The target is a fatty acid kinase subunit A-like C-terminal domain-containing protein from a marine sediment metagenome.

Target sequence: MTRAKSAVKSIEITRAVRSTQIKGLKIKKKQAIGLLDGDLVTAGDKTTDVLNQVLAKLNLDEAEVITIYQGADTKPAEAEKVSSTIREQHPQLQVEVVNGGQPHYHYIVSVE

Starting antibody Fv, numbered sequentially along each chain: VH: DVQLQESGPSLVKPSQTLSLTCSVTGDSSTIHFWSWIRKFPGNRLEYMGYVLFNGGANYNPSLKSRISITRDTSKNQYYLDLNSVTTEDTATYYCANLFNGYWGQGTLVTVSA VL: DIVLTQSPATLSVTPGNSVSLSCRASQSTFVILHWYQQKSHESPRLLIKAVSERVSGIPSRFSGSGSGTDFTLSINSVETEDFGMYFCQQEVIPKITFGGGTKLEIK

Computed backbone of the complex, before any changes:
């Protein structure tokens, strides 16, 4: 039997480099935005709130591993608080936090 | 100071799998995102996908059914497998880190009977 | 897909003059745009990231700007080593796309 390849969801949290409007969503310069598999799905003031809103669109109870790559502009304490909250809410989920160091993307997250 | 080098066959027959290796040297300890990009005849560039240091991958949806990007962290190597190639897959293939602007020199792969 | 249209396809310039290269996005959905230079038989070289941030080591005669769906790479006082191809790239994962390029050549 051929095993099906696991679907990997990708989440990107960044800040807008200019004001714009996308699919009816007004976005101001410096506002946090969240993408799910390349699609803009939400925006807000705090990167952590935007990340949580994107995660809420997924069924994490069916996921096994979440990896959080924190960007160069993200404080380590913020990333640890995010990971702690996810672990508390989904104790069966493997949560890994990596200092990704990426510019412009506060978080890049893979869910498997 | 990071250096990337692509290696693999220069000729692949249609319907076979194209397999390439990216070898990374230098201080890459803070770099976790490794991509494959190809340049077609006529200078069109196409992003193929990336692999994370932990092995997670994200693919261009147009290639998702035929592509696999993997890694061996002990060798600091990153791999591209593209299944069921056709002559339209003839291109120069690059590995890269797009966030920091590191690119390999590229390797031309020709798909021909 | 977000299509990036670069114009002109070829730009002929006498060294010492200034030029502007255009990149237009088909939608305003992308948030990060980059500019690359590629000379014959070389790999792409990142010049400008995030619309206007010049990469370390890139000469100050290169600059980037953008508004809405329209983005510009400017080269003040073109030097002979600047001739080659220029590509724009938008960074919305998973559908990262590149423009078709502008060839900068000597007049």
């Amino acid at each position: 039997m051929t095993r099906a390849k696991s679907a990997v969801k990708s989440i990107e949290i960044t800040r807008a480099v200019r004001s714009t409007q996308i699919k009816g969503l007004k976005i101001k310069k410096k506002q946090a935005i969240g993408l799910l598999d390349g699609d803009l799905v939400t925006a807000g003031d705090k990167t952590t709130d935007v990340l949580n809103q994107v995660l809420a669109k997924l069924n994490l109870d069916e996921a096994e591993v979440i990896t959080i790559y924190q960007g160069a502009d993200t404080k380590p304490a913020e990333a640890e608080k995010v990971s702690s909250t996810i672990r508390e809410q989904h104790p069966q989920l493997q949560v890994e936090v990596v200092n990704g160091g990426q510019p412009h993307y506060h978080y890049i997250v893979s869910v498997e | 100071d990071v250096q990337l080098q692509e290696s693999g066959p220069s000729l692949v027959k249609p319907s076979q799998t194209l397999s390439l290796t990216c070898s990374v040297t230098g201080d890459s300890s803070t770099i976790h995102f490794w991509s494959w990009i190809r340049k077609f005849p006529g200078n069109r560039l196409e992003y193929m996908g990336y692999v994370l240091f932990n092995g997670g991958a994200n693919y261009n949806p147009s290639l998702k059914s035929r592509i696999s990007i993997t890694r061996d962290t002990s060798k600091n190597q990153y791999y591209l497998d593209l299944n069921s190639v056709t002559t339209e897959d003839t291109a120069t293939y690059y590995c890269a880190n797009l966030f920091n602007g590191y690119w390999g020199q590229g390797t031309l792969v020709t798909v021909s009977a | 897909d977000i299509v990036l249209t670069q114009s002109p396809a070829t730009l002929s310039v006498t060294p010492g003059n200034s030029v502007s290269l255009s990149c237009r996005a088909s939608q305003s959905t992308f948030v990060i745009l980059h500019w690359y230079q590629q000379k014959s038989h070389e790999s792409p070289r990142l010049l400008i990231k995030a619309v206007s941030e010049r990469v370390s080591g890139i000469p100050s005669r290169f600059s980037g700007s953008g508004s809405g769906t329209d983005f510009t790479l400017s080269i003040n006082s073109v030097e002979t080593e600047d001739f080659g191809m220029y590509f724009c790239q938008q960074e919305v994962i998973p559908k990262i796309t590149f423009g078709g390029g502008t060839k900068l050549e000597i007049k």

Every structure and outcome here comes from computational prediction, not from laboratory measurement.

## Trial 1: VH 50

What happens on changing VH tyrosine 50 to histidine?

Result: The substitution is predicted to diminish binding and is dropped. Tyrosine only grazes target Ser10, Glu12 and Ile108, and the variant cannot be placed reliably, so contacts leave the loss unexplained.

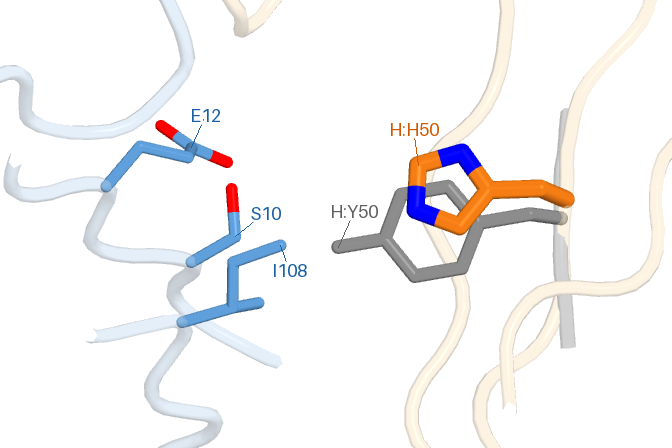
VH tyrosine 50 to histidine, overlaid on the parent's pose near Ser10, Glu12 and Ile108, with the old side chain gray, the new orange and target residues blue. These views use one predicted model apiece and draw its polar contacts as dashes; only those that persist from model to model count as bonds in the text.

## Trial 2: VL 32

How does VL isoleucine 32 to phenylalanine, in CDR-L1, fare?

Result: It scores about level with the parent sequence, which stays. Isoleucine rests against target His104 and Tyr105, phenylalanine against Val17 and His104. Trading one packing partner for another may leave little net gain.

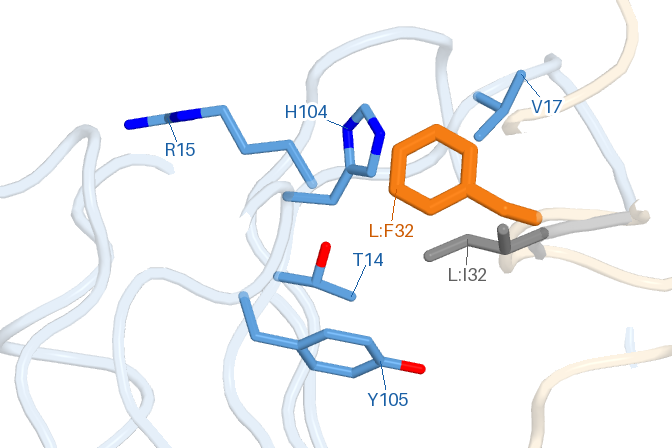
VL isoleucine 32 to phenylalanine, with target Val17, His104 and Tyr105.

## Trial 3: VH 53

What does VH phenylalanine 53 to glycine do in CDR-H2?

Result: It is predicted to boost binding and is carried forward. Both residues merely brush target Tyr69, so local contacts do not explain the gain. Elsewhere, VL Phe30 now meets target Ile22 and Leu35, and the VL Thr29 backbone hydrogen-bonds to target Arg18. Removing the ring may let the Fv settle differently.

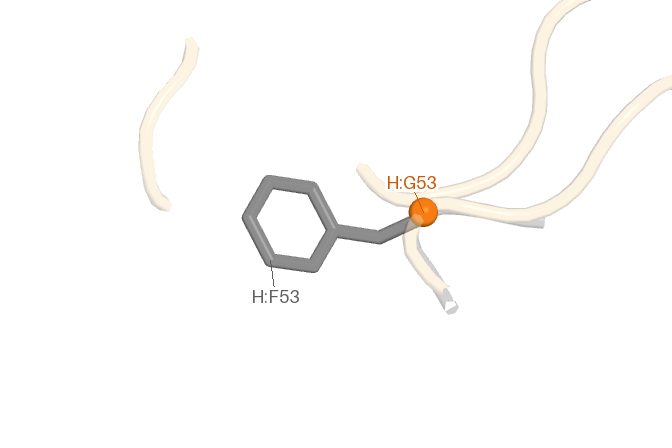
VH phenylalanine 53 to glycine, with no target residue near enough to draw.

## Trial 4: VH 32 and VL 29

What follows from combining VH histidine 32 to tryptophan with VL threonine 29 to glutamine?

Result: The predicted effect is neutral, and neither is kept. Tryptophan retains target Tyr69 and Gly100, exchanges Val98 for Gln102 and Ile108, and hydrogen-bonds to the backbone of Gly100 instead of Asn99. However, neighboring VH Phe33 loses target Tyr69 and Ile108, and VL 29 loses its backbone bond to target Arg18. Gains and losses may cancel, but the two substitutions cannot be judged separately.

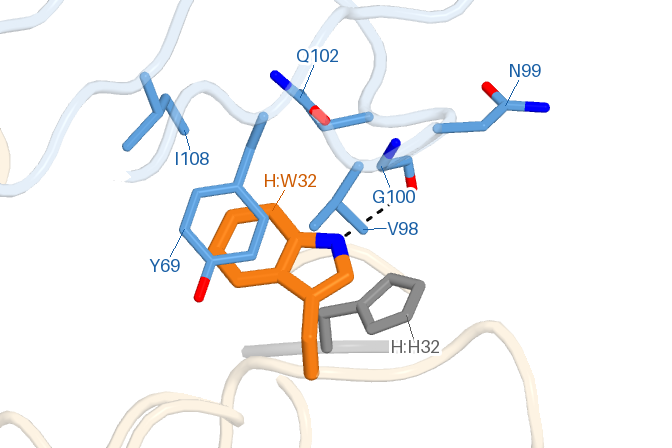
VH histidine 32 to tryptophan, with target Tyr69, Val98, Asn99, Gly100, Gln102 and Ile108.

## Trial 5: VL 93

How does VL isoleucine 93 to phenylalanine, in CDR-L3, compare?

Result: The variant is a better predicted binder and becomes the parent sequence. Both side chains lie against target Glu12, while backbone hydrogen bonds to target Gly38 and Arg18 disappear from the interface. The larger ring may fill space better, though the contacts show no clear reason for the gain.

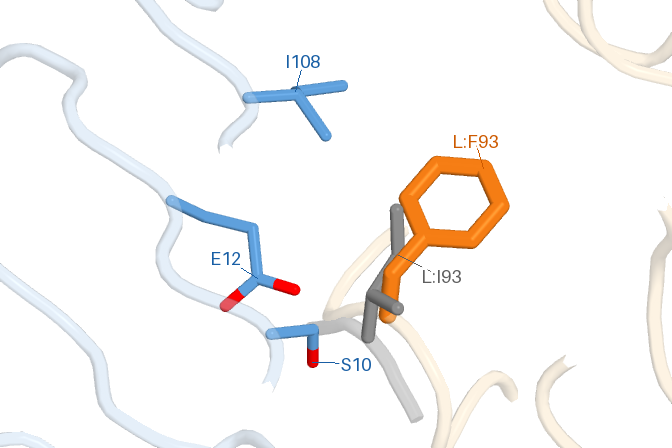
VL isoleucine 93 to phenylalanine, with target Ser10, Glu12 and Ile108.

## Trial 6: VH 32

What is the effect of VH histidine 32 to glycine?

Result: It scores far below the parent sequence and is discarded. Histidine sits against target Tyr69 and Val98 and hydrogen-bonds to the Asn99 backbone, whereas the glycine variant has no dependable pose. Since tryptophan is tolerated in trial 4's pair, this CDR-H1 position probably needs a substantial side chain.

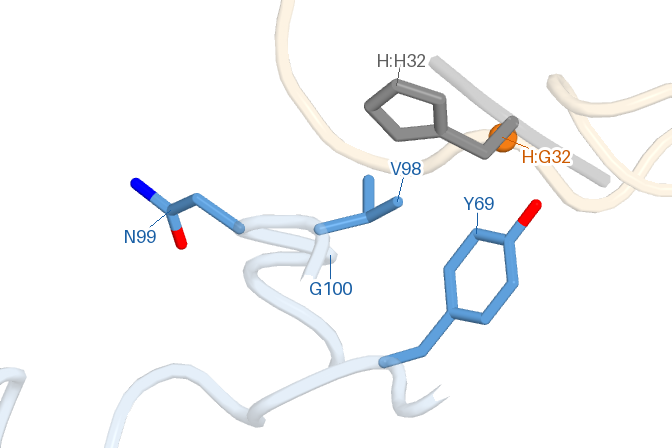
VH histidine 32 to glycine, with target Tyr69, Val98, Asn99 and Gly100.

## Trial 7: VL 51

What comes of VL valine 51 to aspartate, in CDR-L2?

Result: The predicted effect is positive, and aspartate is kept. Valine has no lasting target contact, but aspartate forms a salt bridge with target Arg18. VL Thr29 and Val31 also gain hydrogen bonds to that arginine, suggesting that the negative charge holds it where CDR-L1 can engage it.

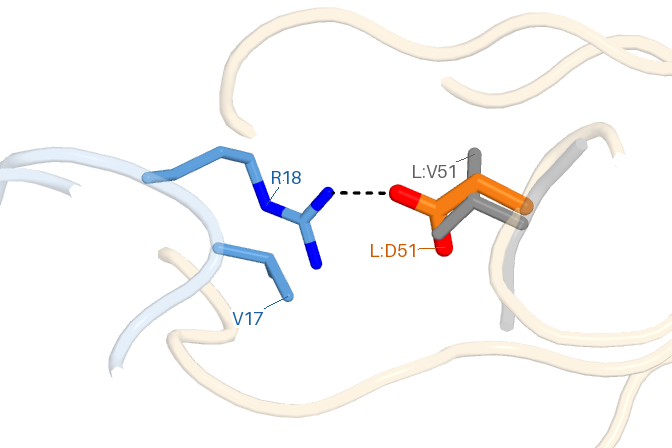
VL valine 51 to aspartate, with target Val17 and Arg18.

## Trial 8: VL 31

How does VL valine 31 to isoleucine score?

Result: Predicted binding is essentially unchanged, so valine stays. Both residues bond to target Arg18 through the backbone, which needs no extra methyl group. Nearby, VL Ile32 gains target Val17, while VL Thr29 loses its bonds to target Arg18.

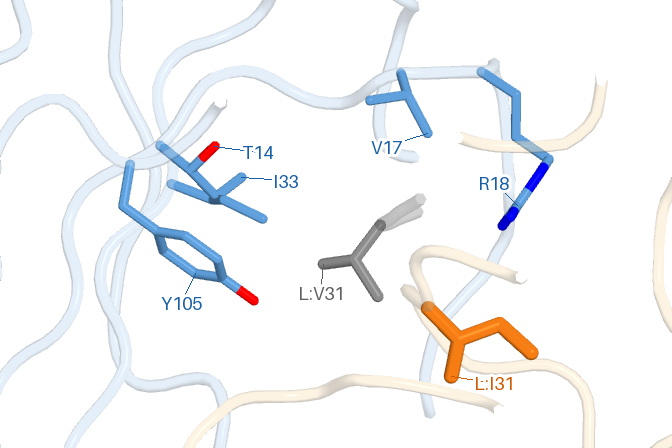
VL valine 31 to isoleucine, with target Val17, Arg18 and Tyr105.

## Trial 9: VL 32

What does VL isoleucine 32 to phenylalanine do in the current parent sequence?

Result: It scores above the parent sequence and is adopted. Isoleucine now leans only on target His104, so phenylalanine adds Val17 without giving up Tyr105 as it does in trial 2. That may be why the same substitution helps in this background.

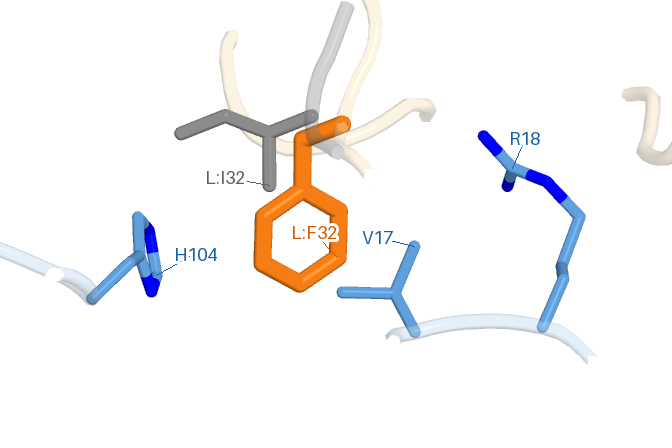
VL isoleucine 32 to phenylalanine, with target Val17, Arg18 and His104.

## Trial 10: VH 54 and VL 95

How does VH asparagine 54 to lysine fare together with VL lysine 95 to arginine?

Result: The pair is predicted to boost binding, and both are carried forward. VH 54 gives up hydrogen bonds to target Lys5, Thr67 and Ser110, keeps its backbone bond to Tyr69, and lays lysine's long chain across Thr67, Tyr69 and Val98. VL 95 loses contact with target Gly38 and a salt bridge to Asp39, with nothing steady replacing them. The new packing may outweigh these losses, but neither substitution is tested alone.

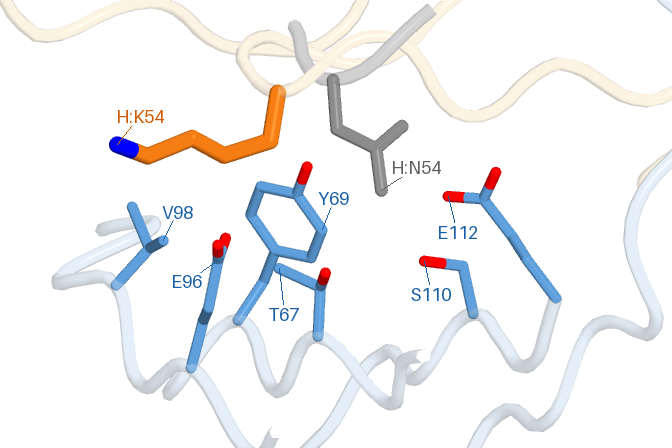
VH asparagine 54 to lysine, with target Thr67, Tyr69, Val98 and Ser110.

## Trial 11: VH 99

What happens with VH phenylalanine 99 to asparagine, in CDR-H3?

Result: The variant is a much poorer predicted binder and is dropped. Phenylalanine nestles among target Gln102, Pro103, Tyr105 and Ile108, while asparagine only skims Pro103 and Tyr105. A small polar group apparently cannot replace the ring's broad nonpolar surface.

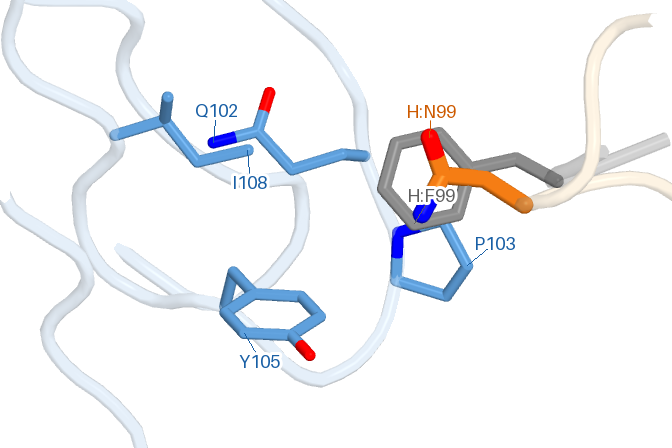
VH phenylalanine 99 to asparagine, with target Gln102, Pro103, Tyr105 and Ile108.

## Trial 12: VH 53

How does VH glycine 53 to aspartate compare?

Result: The two score about the same, and glycine remains. Aspartate, like glycine, hardly reaches target Tyr69. The earlier gain here may therefore reflect losing the bulky ring more than any need for glycine.

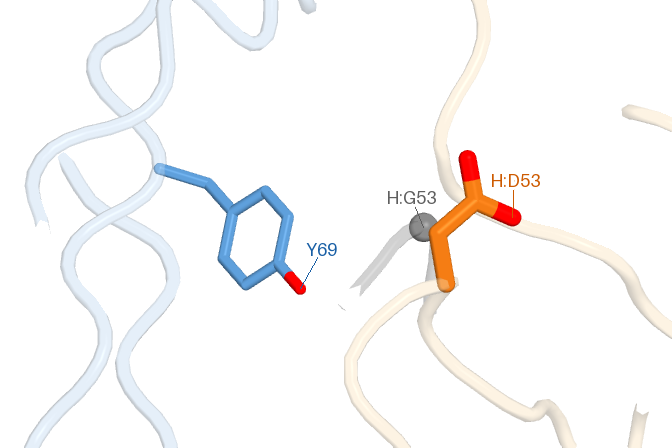
VH glycine 53 to aspartate, with target Tyr69.

## Trial 13: VH 99

What does VH phenylalanine 99 to arginine do?

Result: The predicted effect is strongly negative, so phenylalanine stays. Its packing against target Gln102, Pro103, Tyr105 and Ile108 shrinks to a glancing contact with Gln102. Taken with the asparagine result, this suggests the site needs a hydrophobic ring, and length alone is insufficient.

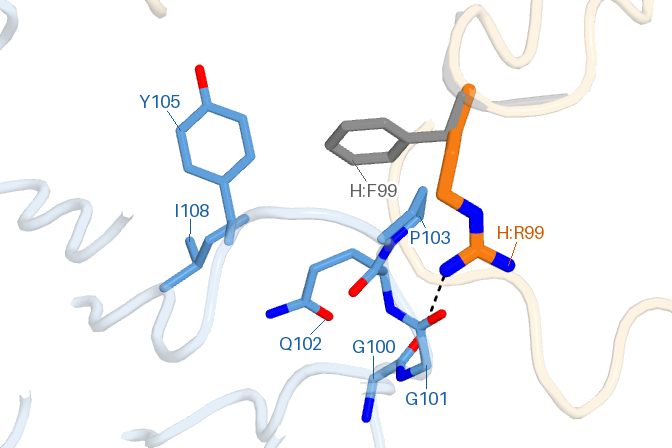
VH phenylalanine 99 to arginine, with target Gln102, Pro103, Tyr105 and Ile108.

## Trial 14: VH 55

What follows from VH glycine 55 to glutamine?

Result: Predicted binding holds roughly steady, and the substitution is not kept. Glycine lightly touches target Lys5 and Tyr69, whereas glutamine's backbone hydrogen-bonds to Glu112. Adjacent VH Lys54 loses its packing on target Thr67 and its bond to Tyr69, perhaps offsetting the gain.

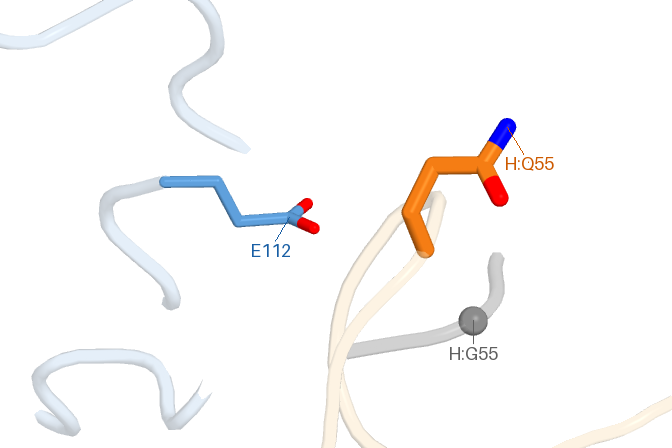
VH glycine 55 to glutamine, with target Glu112.

## Trial 15: VL 31

How does VL valine 31 to tryptophan fare?

Result: It is predicted to diminish binding and is set aside. The backbone bond to target Arg18 survives, but VH Ala57 and Tyr59 lose hydrogen bonds to target Val8 and Lys5, respectively. Tryptophan's bulk may shift the whole Fv in a way that isoleucine does not.

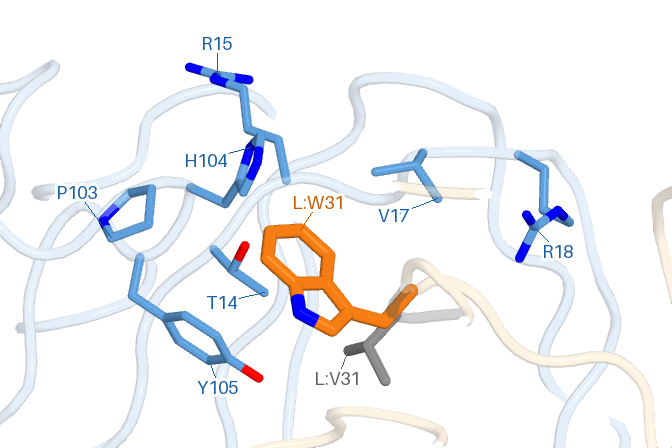
VL valine 31 to tryptophan, with target Val17, Arg18, His104 and Tyr105.

## What the predictions favor

The best design comes from trial 10 and is a far better predicted binder than the start, with a confidently modelled interface. It carries VH Gly53 and Lys54 with VL Phe32, Asp51, Phe93 and Arg95.

Final sequence: VH: DVQLQESGPSLVKPSQTLSLTCSVTGDSSTIHFWSWIRKFPGNRLEYMGYVLGKGGANYNPSLKSRISITRDTSKNQYYLDLNSVTTEDTATYYCANLFNGYWGQGTLVTVSA VL: DIVLTQSPATLSVTPGNSVSLSCRASQSTFVFLHWYQQKSHESPRLLIKADSERVSGIPSRFSGSGSGTDFTLSINSVETEDFGMYFCQQEVFPRITFGGGTKLEIK

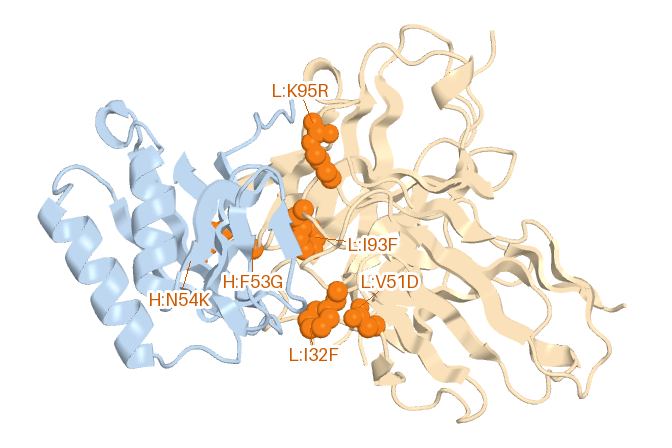
The final complex, with the target pale blue, the binder pale orange and changed side chains as orange spheres.

The predictions favor an aromatic ring at VH 99 against target Gln102, Pro103, Tyr105 and Ile108, and a sizable side chain such as histidine at VH 32 against target Tyr69 and Val98. VH Phe33 and Lys54 also cover that tyrosine, although lysine's benefit is seen only in a pair.

On VL, they favor aspartate at 51 to pair with target Arg18, and phenylalanine at 93. Phenylalanine at 32, against target Val17 and His104, helps once the earlier substitutions are in place. The unaltered VL Phe30 covers target Ile22, Ile33, Leu35 and Leu40.

They disfavor polar or charged replacements at VH 99, glycine at VH 32, histidine at VH 50, and bulky rings at VH 53 or VL 31.